Student: The target is a PqqD family protein from an unclassified Bacillota bacterium, possibly just one domain of it: MMQQLTLEMVIRRKKEISAADLGMEVAMLNEENGMYYALGEVGTRIWQLIENEVSIKTIVEQLLLEYEVEKDECEKDVFAFMDKMVASKLVYISNCI

The starting binder is a nanobody of 122 residues: QVQLVETGGGLVQAGGSLRLSCAASGNIPNIIIMGWYRQAPGKQRELVAAIFVNGSTFYADSVQGRFTISRDNAKNAVYLQMNSLTPEDTAVYFCNAVQLEEGSDFSPHNYWGQGTQVTVSS

Predicted structure:
């Protein structure tokens, strides 16, 4: 929990992550620390959305188009998910400004 | 309880080759990664090589070009061909398999073997 996440923050994949697309799932190896990670269906979709640098706001907006979920619930879930991504050292975050 | 069983370790002279094999003692569904780690005395365990179910591979810098990982998906078996061995490759080699279970984001299930000793004499 290094910093409070906001919708304006931008997410980028770390270059040290080797990933294999398994369809509805993704398997990942962090080459730097030798740790394995895996994401289920929704997490895999988020991983796909951050193929290129993208704001958390954009991720939420896209998920709201694709899933039947309330906006506040989606935002909470995306923030919780991104906290785990940062803690697992799978992504970088930066302020928009 | 399902366990991974390694074979093929032993003593070899520097410059020689060994082939390690690893297979599960039972069925493990949905294995998405298999790999090899090693641990030399007084050192931490390190990742040597990994192979994903889609065939993608990773190698530690210290073994790149000398070691080759492969797998047999039908048997859930993984192999490590080790060529041009040096005494620095001496270690216990552990097989690892990573199972993806539904709903287990970030924390896939890991299976470990008991290890097989590889000793490279000068």

How does it sit on the target?

Tutor: It has no reliable placement, so we cannot assign it contacts. All structures and changes in binding here are predictions, not measurements. Residues are numbered sequentially along each chain, and each variant is compared with the baseline, the best design so far.

Student: Take the binder's Asn54, in CDR2. After Asn54Leu, does predicted binding go down?

Tutor: Yes, it goes down, and the starting design stays the baseline. Leucine replaces a polar amide with a hydrophobic group, but the pose remains too uncertain to explain the loss.

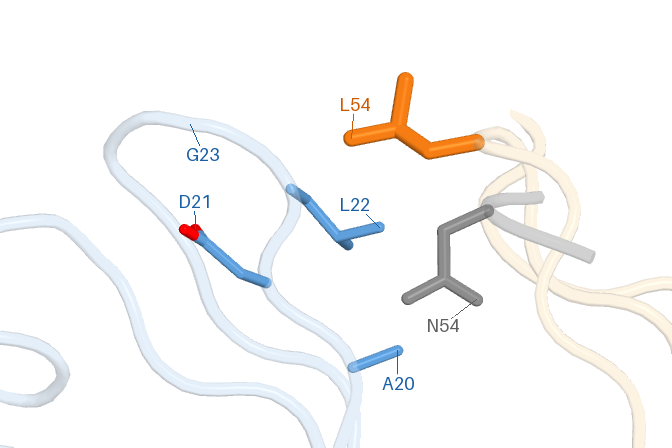
Asn54Leu near target Ala20, Asp21, Leu22 and Gly23, with the old side chain gray, the new one orange and target residues blue. Here and below, any dashes link polar atoms that lie close in one sampled model; the discussion ignores those that don't recur across predictions.

Student: Briefly, at the same position: Asn54Trp and predicted binding?

Tutor: Impairs it. The large aromatic side chain also leaves the nanobody without a settled pose, so I cannot point to a cause.

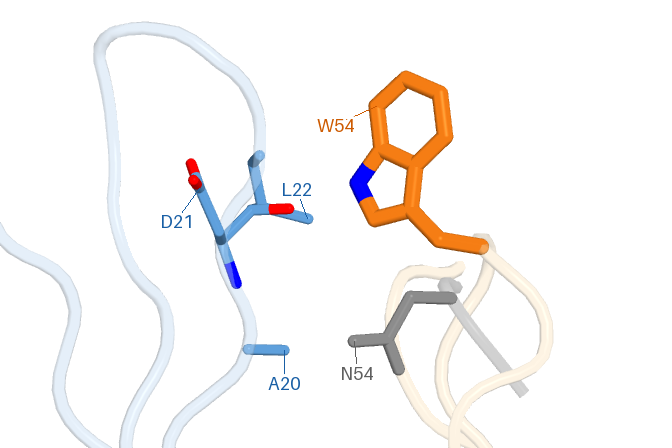
Asn54Trp near target Ala20, Asp21 and Leu22.

Student: Binder Ser104, in CDR3, has no known partner either. Tell me what Ser104Ala does to predicted affinity.

Tutor: Leaves it about unchanged. The alanine makes no consistent contact with the target, and the serine's hydroxyl seems to matter little here.

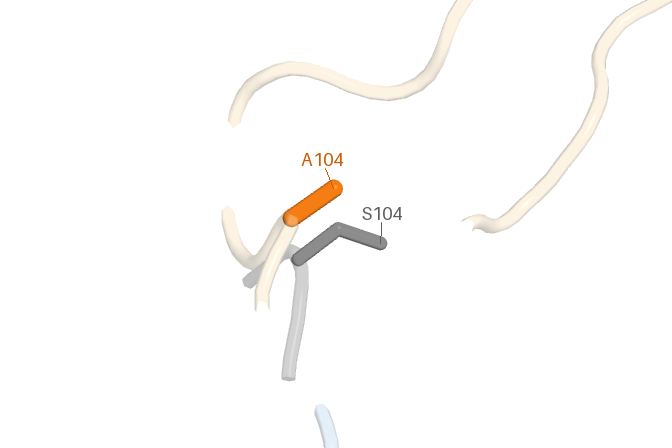
Ser104Ala, with no target residue near enough to be drawn.

Student: Phe106 is another unplaced CDR3 residue. Does modelled binding fall with Phe106Trp?

Tutor: No, it stays roughly level. Enlarging the ring does not settle the pose, and phenylalanine stays.

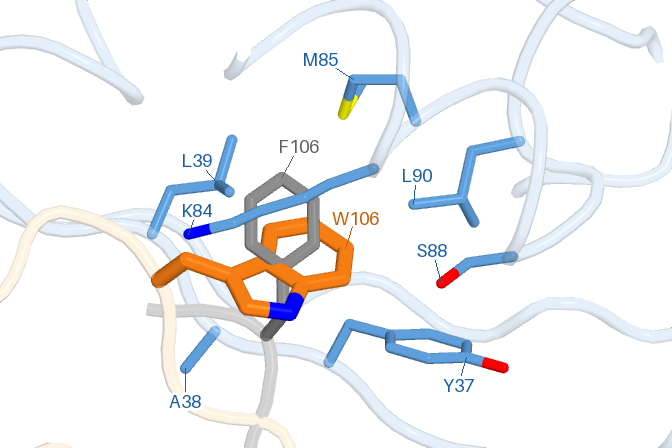
Phe106Trp near target Ala38, Leu39, Lys84, Met85 and Leu90.

Student: Ile33 in CDR1, like Asn54, has no contacts we can trust. Ile33Phe + Asn54Gly and predicted binding?

Tutor: The pair impairs it. One substitution adds bulk and the other removes a side chain, but their effects cannot be separated, and the placement is still uncertain.

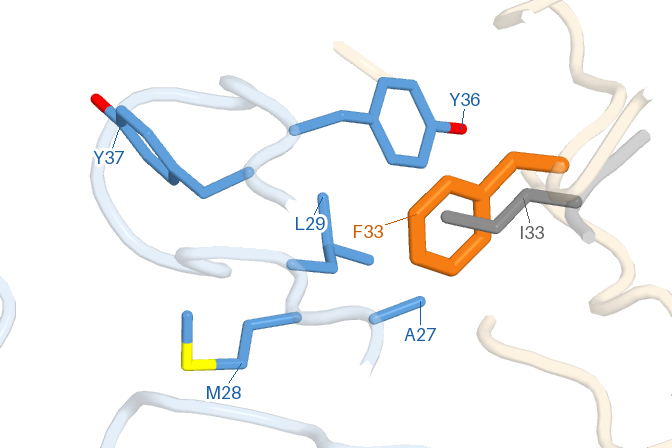
Ile33Phe near target Ala27, Met28, Leu29, Tyr36 and Tyr37.

Student: Binder Leu100, in CDR3, also lacks a defined partner. What does Leu100Tyr do to predicted affinity?

Tutor: Raises it greatly, and this variant becomes the baseline. There is now a credible pose, with Tyr100 lying against the target's Glu25, Ala38, Leu39 and Gly40 and hydrogen bonding to the Gly40 backbone. Tyrosine offers a broad ring and a polar tip, which probably suit a patch where small residues leave the backbone accessible.

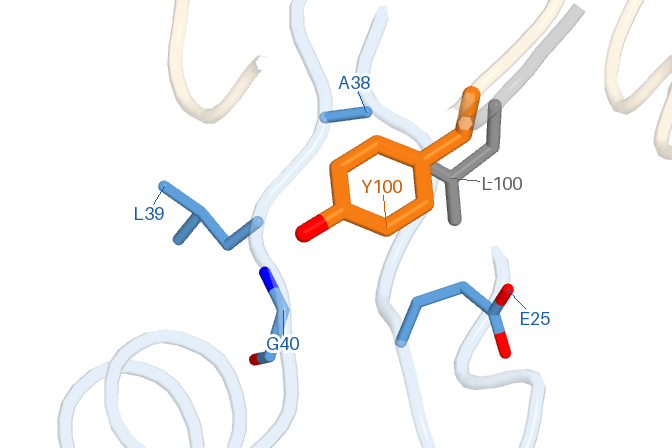
Leu100Tyr with target Glu25, Ala38, Leu39 and Gly40.

Student: In that pose, CDR3's Asp105 rests on target Leu39 and also hydrogen bonds to the Gly40 backbone. After Asp105Glu, does predicted binding drop?

Tutor: Yes, it drops, so aspartate stays. Glutamate keeps the charge and the same contacts, which leaves the loss unexplained. Its longer, more flexible chain may cost more to hold in place.

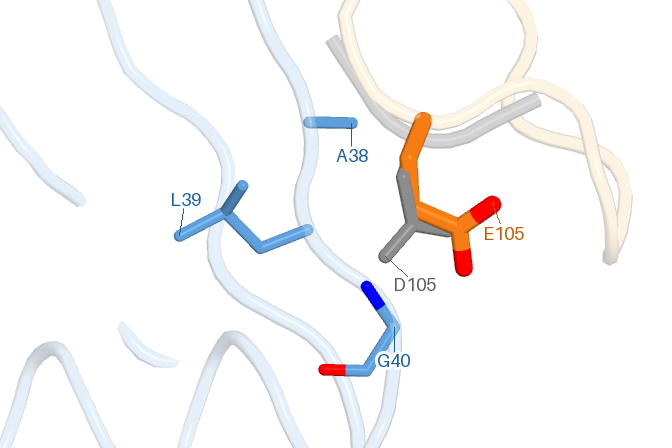
Asp105Glu with target Ala38, Leu39 and Gly40.

Student: Val98, in CDR3, leans on the target's Tyr36. Briefly: Val98Leu and computed binding?

Tutor: No real effect, so the baseline keeps valine. Leucine still meets Tyr36, and binder Asn96 now presses against that ring too, while binder Phe106 loses touch with target Leu90. The gain and loss may offset each other.

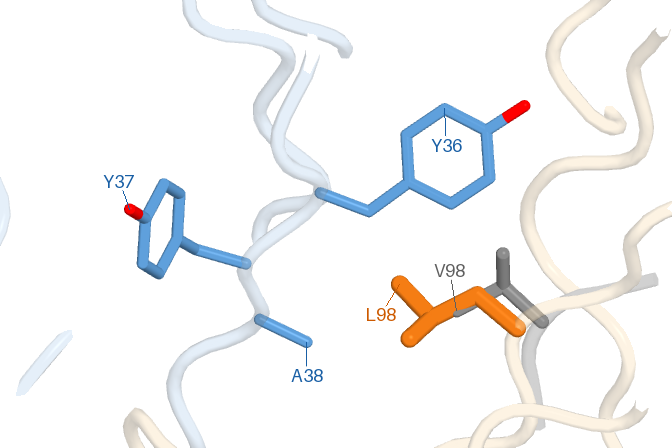
Val98Leu with target Tyr36, Tyr37 and Ala38.

Student: Further along CDR3, Asn110 only grazes target Tyr36. Tell me what Asn110Val does to predicted affinity.

Tutor: Raises it, and Val110 joins Tyr100 in the baseline. Valine sits firmly against Tyr36, probably because a compact hydrophobic group suits the ring better than an amide. The binder's framework Tyr37 also gains contact with target Gly34 and a hydrogen bond to Tyr36. Binder Phe52 reaches target Ala19, while binder Ala50 leaves Tyr36.

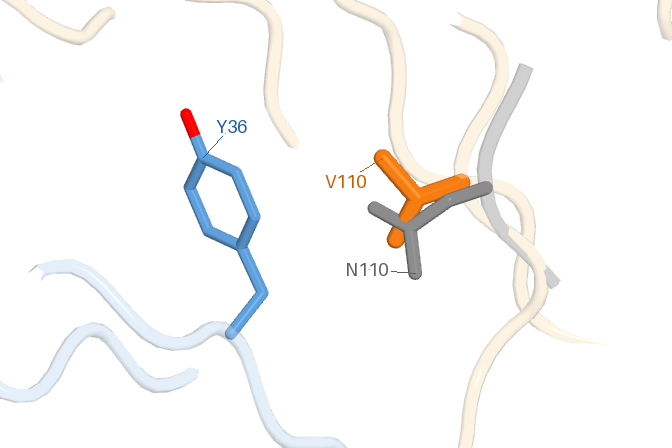
Asn110Val with target Tyr36.

Student: Back to Tyr100, which covers target Glu25, Ala38, Leu39 and Gly40 and bonds to the Gly40 backbone. Does predicted binding go down after Tyr100Phe?

Tutor: Yes, it does. The ring touches the same residues, but the hydrogen bond is gone, and binder Val110 slips off target Tyr36. Since only the hydroxyl is removed, that group appears to help secure the pose.

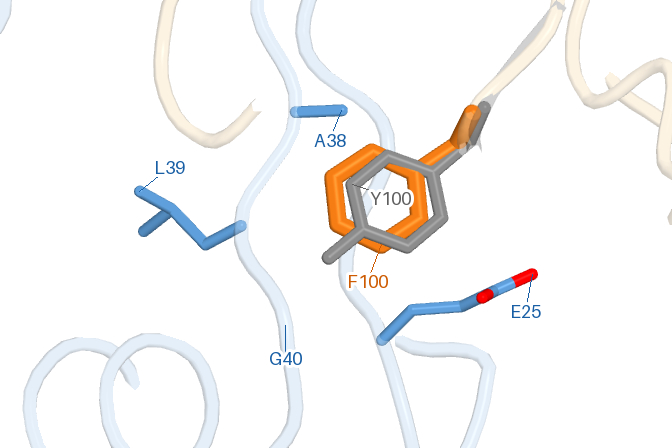
Tyr100Phe with target Glu25, Ala38, Leu39 and Gly40.

Student: And Tyr100Leu, putting the original residue back on that patch: its effect on modelled binding?

Tutor: Impairs it severely, so tyrosine stays. Leucine reaches only target Glu25 and makes no hydrogen bond. Elsewhere, binder Phe52 comes off Ala19, Asp105 off Leu39 and Val110 off Tyr36. The loss is larger than with phenylalanine, suggesting that the ring matters as well as the hydroxyl.

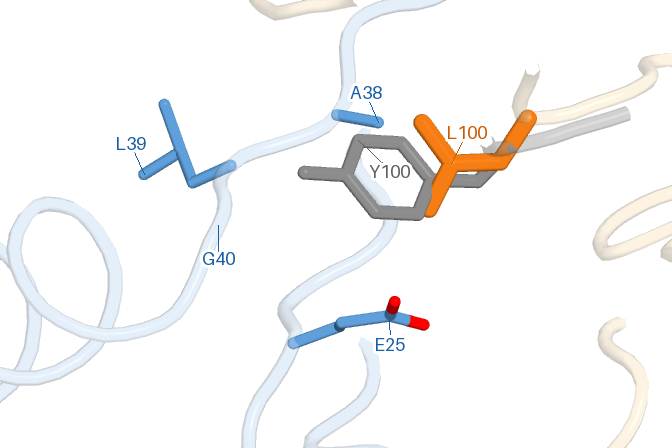
Tyr100Leu with target Glu25, Ala38, Leu39 and Gly40.

Student: Binder Asn96, at the base of CDR3, touches target Tyr36 and hydrogen bonds to it. What does Asn96Pro do to expected affinity?

Tutor: Lowers it, and asparagine remains. Proline still touches Tyr36 but loses the hydrogen bond, and Val110 loses its contact with that ring. Proline cannot donate a hydrogen bond and restricts the backbone, and either could be responsible.

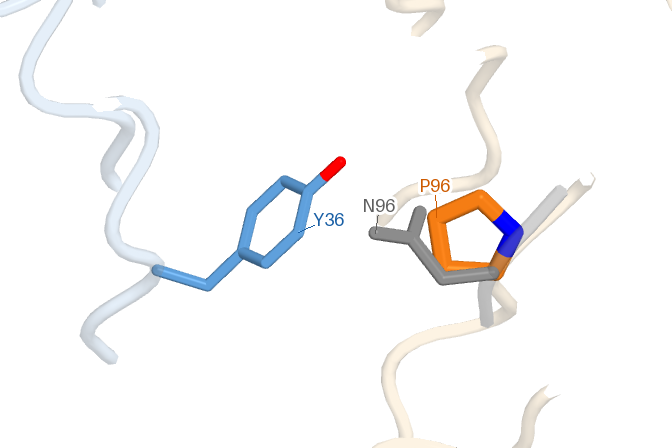
Asn96Pro with target Tyr36.

Student: In the current baseline, binder Asn54 lies against target Leu22. With Asn54Leu in this setting, does predicted binding fall?

Tutor: Yes, it falls, as it does in the starting design. Leucine meets Leu22 just as asparagine does, so the contacts give no explanation. Perhaps asparagine better suits the shape of the CDR2 turn. A hydrophobic neighbor does not guarantee that a hydrophobic substitution helps.

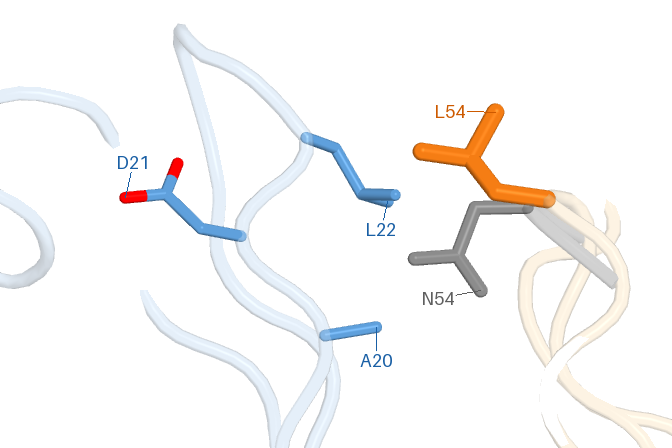
Asn54Leu with target Ala20, Asp21 and Leu22.

Student: Ile32 in CDR1 touches target Leu22 and Ala27, and Val98 is still on Tyr36. Briefly: Ile32Leu + Val98Leu and predicted binding?

Tutor: Together they improve it, and both enter the baseline. The leucines keep the same partners, and the backbone of binder Gly35 gains a hydrogen bond to target Tyr36. Moving the side-chain branches farther from the backbone may let the surfaces settle together. Val98Leu alone is neutral, but on a baseline without Val110, so neither substitution can take the credit.

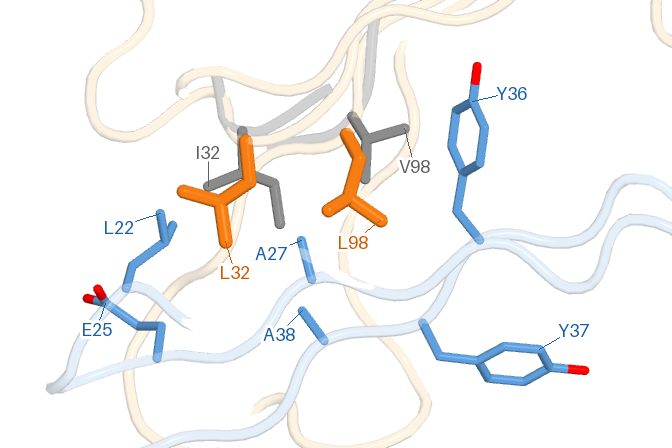
Ile32Leu + Val98Leu with target Leu22, Glu25, Ala27, Tyr36, Tyr37 and Ala38.

Student: Now Leu32 sits on target Leu22 and Ala27, and CDR2's Phe58 on target Leu29 and Glu31. Tell me what Leu32Phe + Phe58Tyr does to computed affinity.

Tutor: Leaves it much the same, so neither is kept. Phe32 extends its contact to target Glu25 and Ala38, and Tyr58 keeps its partners, but binder Asn30 loses a hydrogen bond to Glu25. Touching more of the target does not automatically help, though the pair could hide opposing effects.

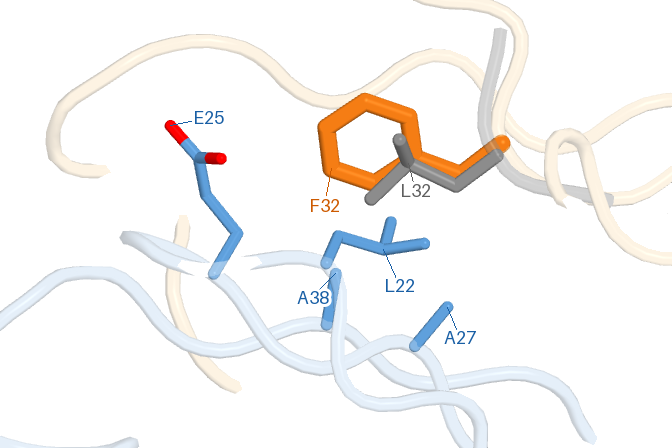
Leu32Phe with target Leu22, Glu25, Ala27 and Ala38.

Student: The baseline still has that bond from CDR1's Asn30 to Glu25. After Asn30Gly, does predicted binding go down?

Tutor: No, it stays about level, and the baseline stands. Glycine makes no lasting contact with the target, so the bond seems dispensable. Water may satisfy those polar groups nearly as well.

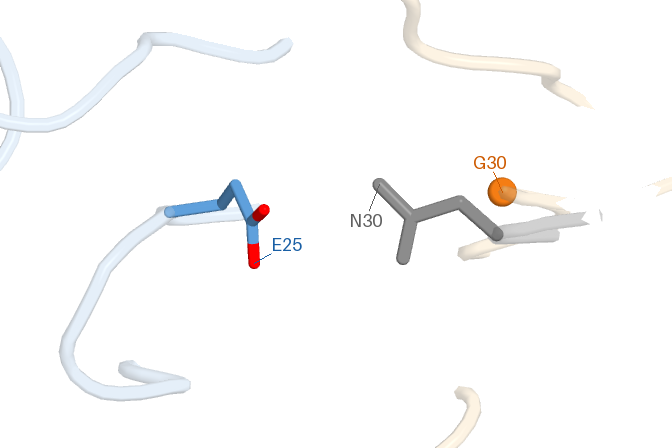
Asn30Gly with target Glu25.

Student: Phe52, in CDR2, spans target Ser18, Ala19, Ala20, Ala27 and Met28, while Tyr100 holds its patch from Glu25 to Gly40. Phe52Leu + Tyr100Ile and modelled binding?

Tutor: That impairs it severely. Leu52 loses Ala27 and Met28, and Ile100 keeps only Glu25 and Ala38, without the hydrogen bond. Binder Asn54 picks up target Ala20, but Asn30 loses its bond to Glu25. Both smaller side chains cover less surface, and this variant cannot divide the blame between them.

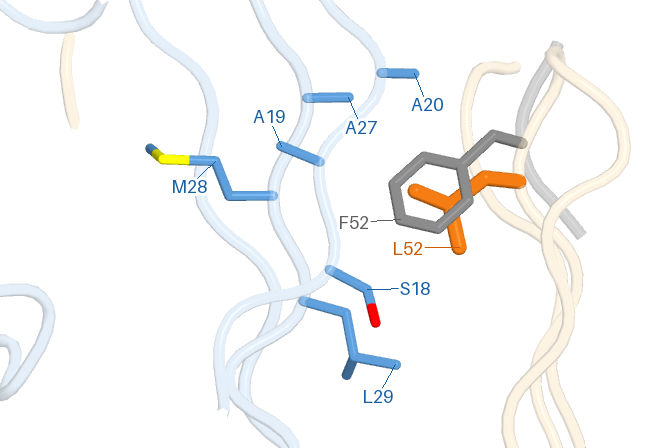
Phe52Leu with target Ser18, Ala19, Ala20, Ala27, Met28 and Leu29.

Student: What does Tyr100Ile do to predicted affinity by itself, on that same patch?

Tutor: Lowers it sharply, so tyrosine stays. Isoleucine touches only target Ala38 and Leu39, with no bond to Gly40. Binder Phe106 gains target Leu90, and Asn30 again loses Glu25. Like leucine, isoleucine probably lacks the reach and flat face this patch needs. It could account for the pair's large loss alone, leaving the cost of Phe52Leu unknown.

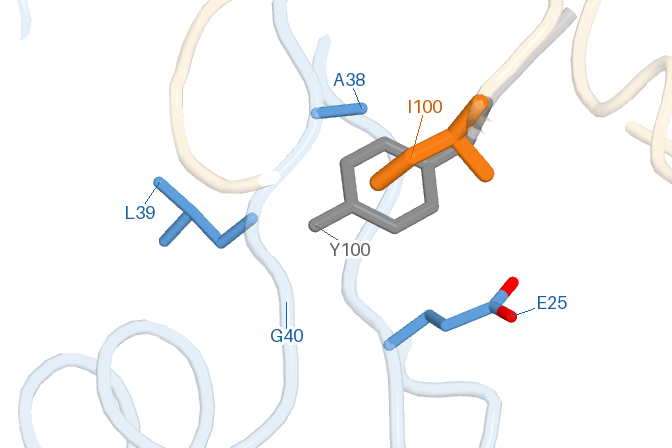
Tyr100Ile with target Glu25, Ala38, Leu39 and Gly40.

Student: Binder Leu98 rests against target Tyr36. Does predicted binding go down with Leu98Ile?

Tutor: Yes, a long way. Isoleucine still touches Tyr36 and Phe106 gains target Leu90, but the Gly35 hydrogen bond and the Val110 contact with Tyr36 both disappear. Branching near the backbone cannot be the whole reason, since valine is tolerated in earlier baselines. That branching combined with an extra carbon may disturb the fit around the ring.

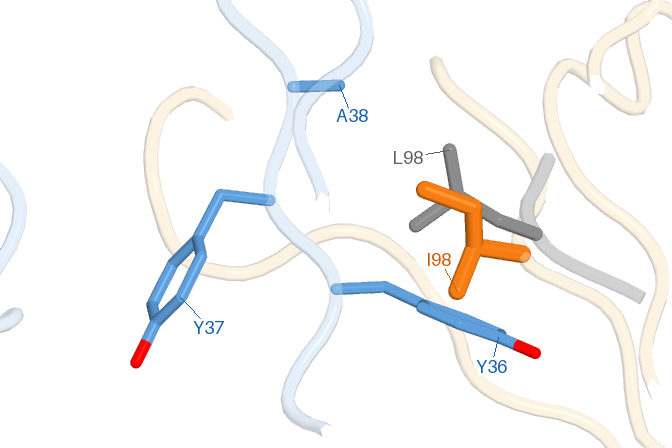
Leu98Ile with target Tyr36, Tyr37 and Ala38.

Student: Which design is best overall?

Tutor: The one carrying Ile32Leu + Val98Leu + Leu100Tyr + Asn110Val. It has a confidently modelled interface and is predicted to bind far better than the start: QVQLVETGGGLVQAGGSLRLSCAASGNIPNILIMGWYRQAPGKQRELVAAIFVNGSTFYADSVQGRFTISRDNAKNAVYLQMNSLTPEDTAVYFCNALQYEEGSDFSPHVYWGQGTQVTVSS

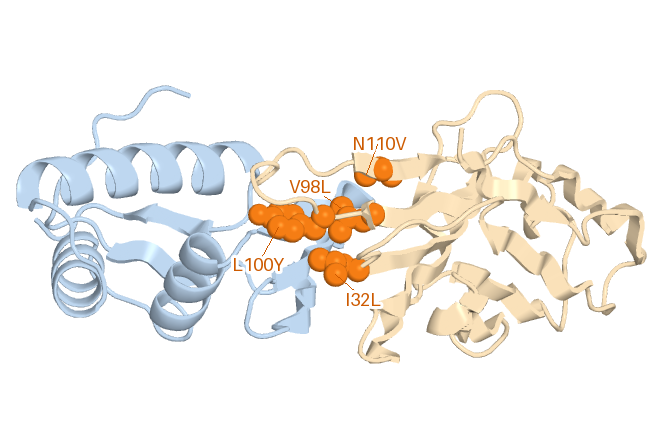
The final complex, with the target pale blue, the binder pale orange and the side chains that differ from the start as orange spheres.

Student: So what does this target want from a binder?

Tutor: Above all, the predictions favor tyrosine at binder position 100, with its ring on target Glu25, Ala38, Leu39 and Gly40 and a hydrogen bond to the Gly40 backbone. Beside it, they prefer the short aspartate at 105. Binder Phe106 makes a backbone hydrogen bond with target Ala38 and lies against Leu39, Phe81, Lys84 and Met85.

They also favor a close fit around target Tyr36: hydrophobic Leu98 and Val110 against the ring, with hydrogen bonds from Asn96 and the Gly35 backbone. Binder Ile33 and Tyr37 complete that surround.

Elsewhere, binder Leu32 and Asn54 meet target Leu22, Phe52 covers the strands around Ala19 and Ala27, and Phe58 rests on Leu29 and Glu31. The needs of positions 32, 33, 52 and 58 are less certain, because they change only in pairs.

The predictions argue against leucine or isoleucine at 100, or even dropping its hydroxyl, and against isoleucine at 98, proline at 96, glutamate at 105, and leucine or tryptophan at 54. Here they favor side chains that fit without displacing their neighbors over those that merely add size or hydrophobicity.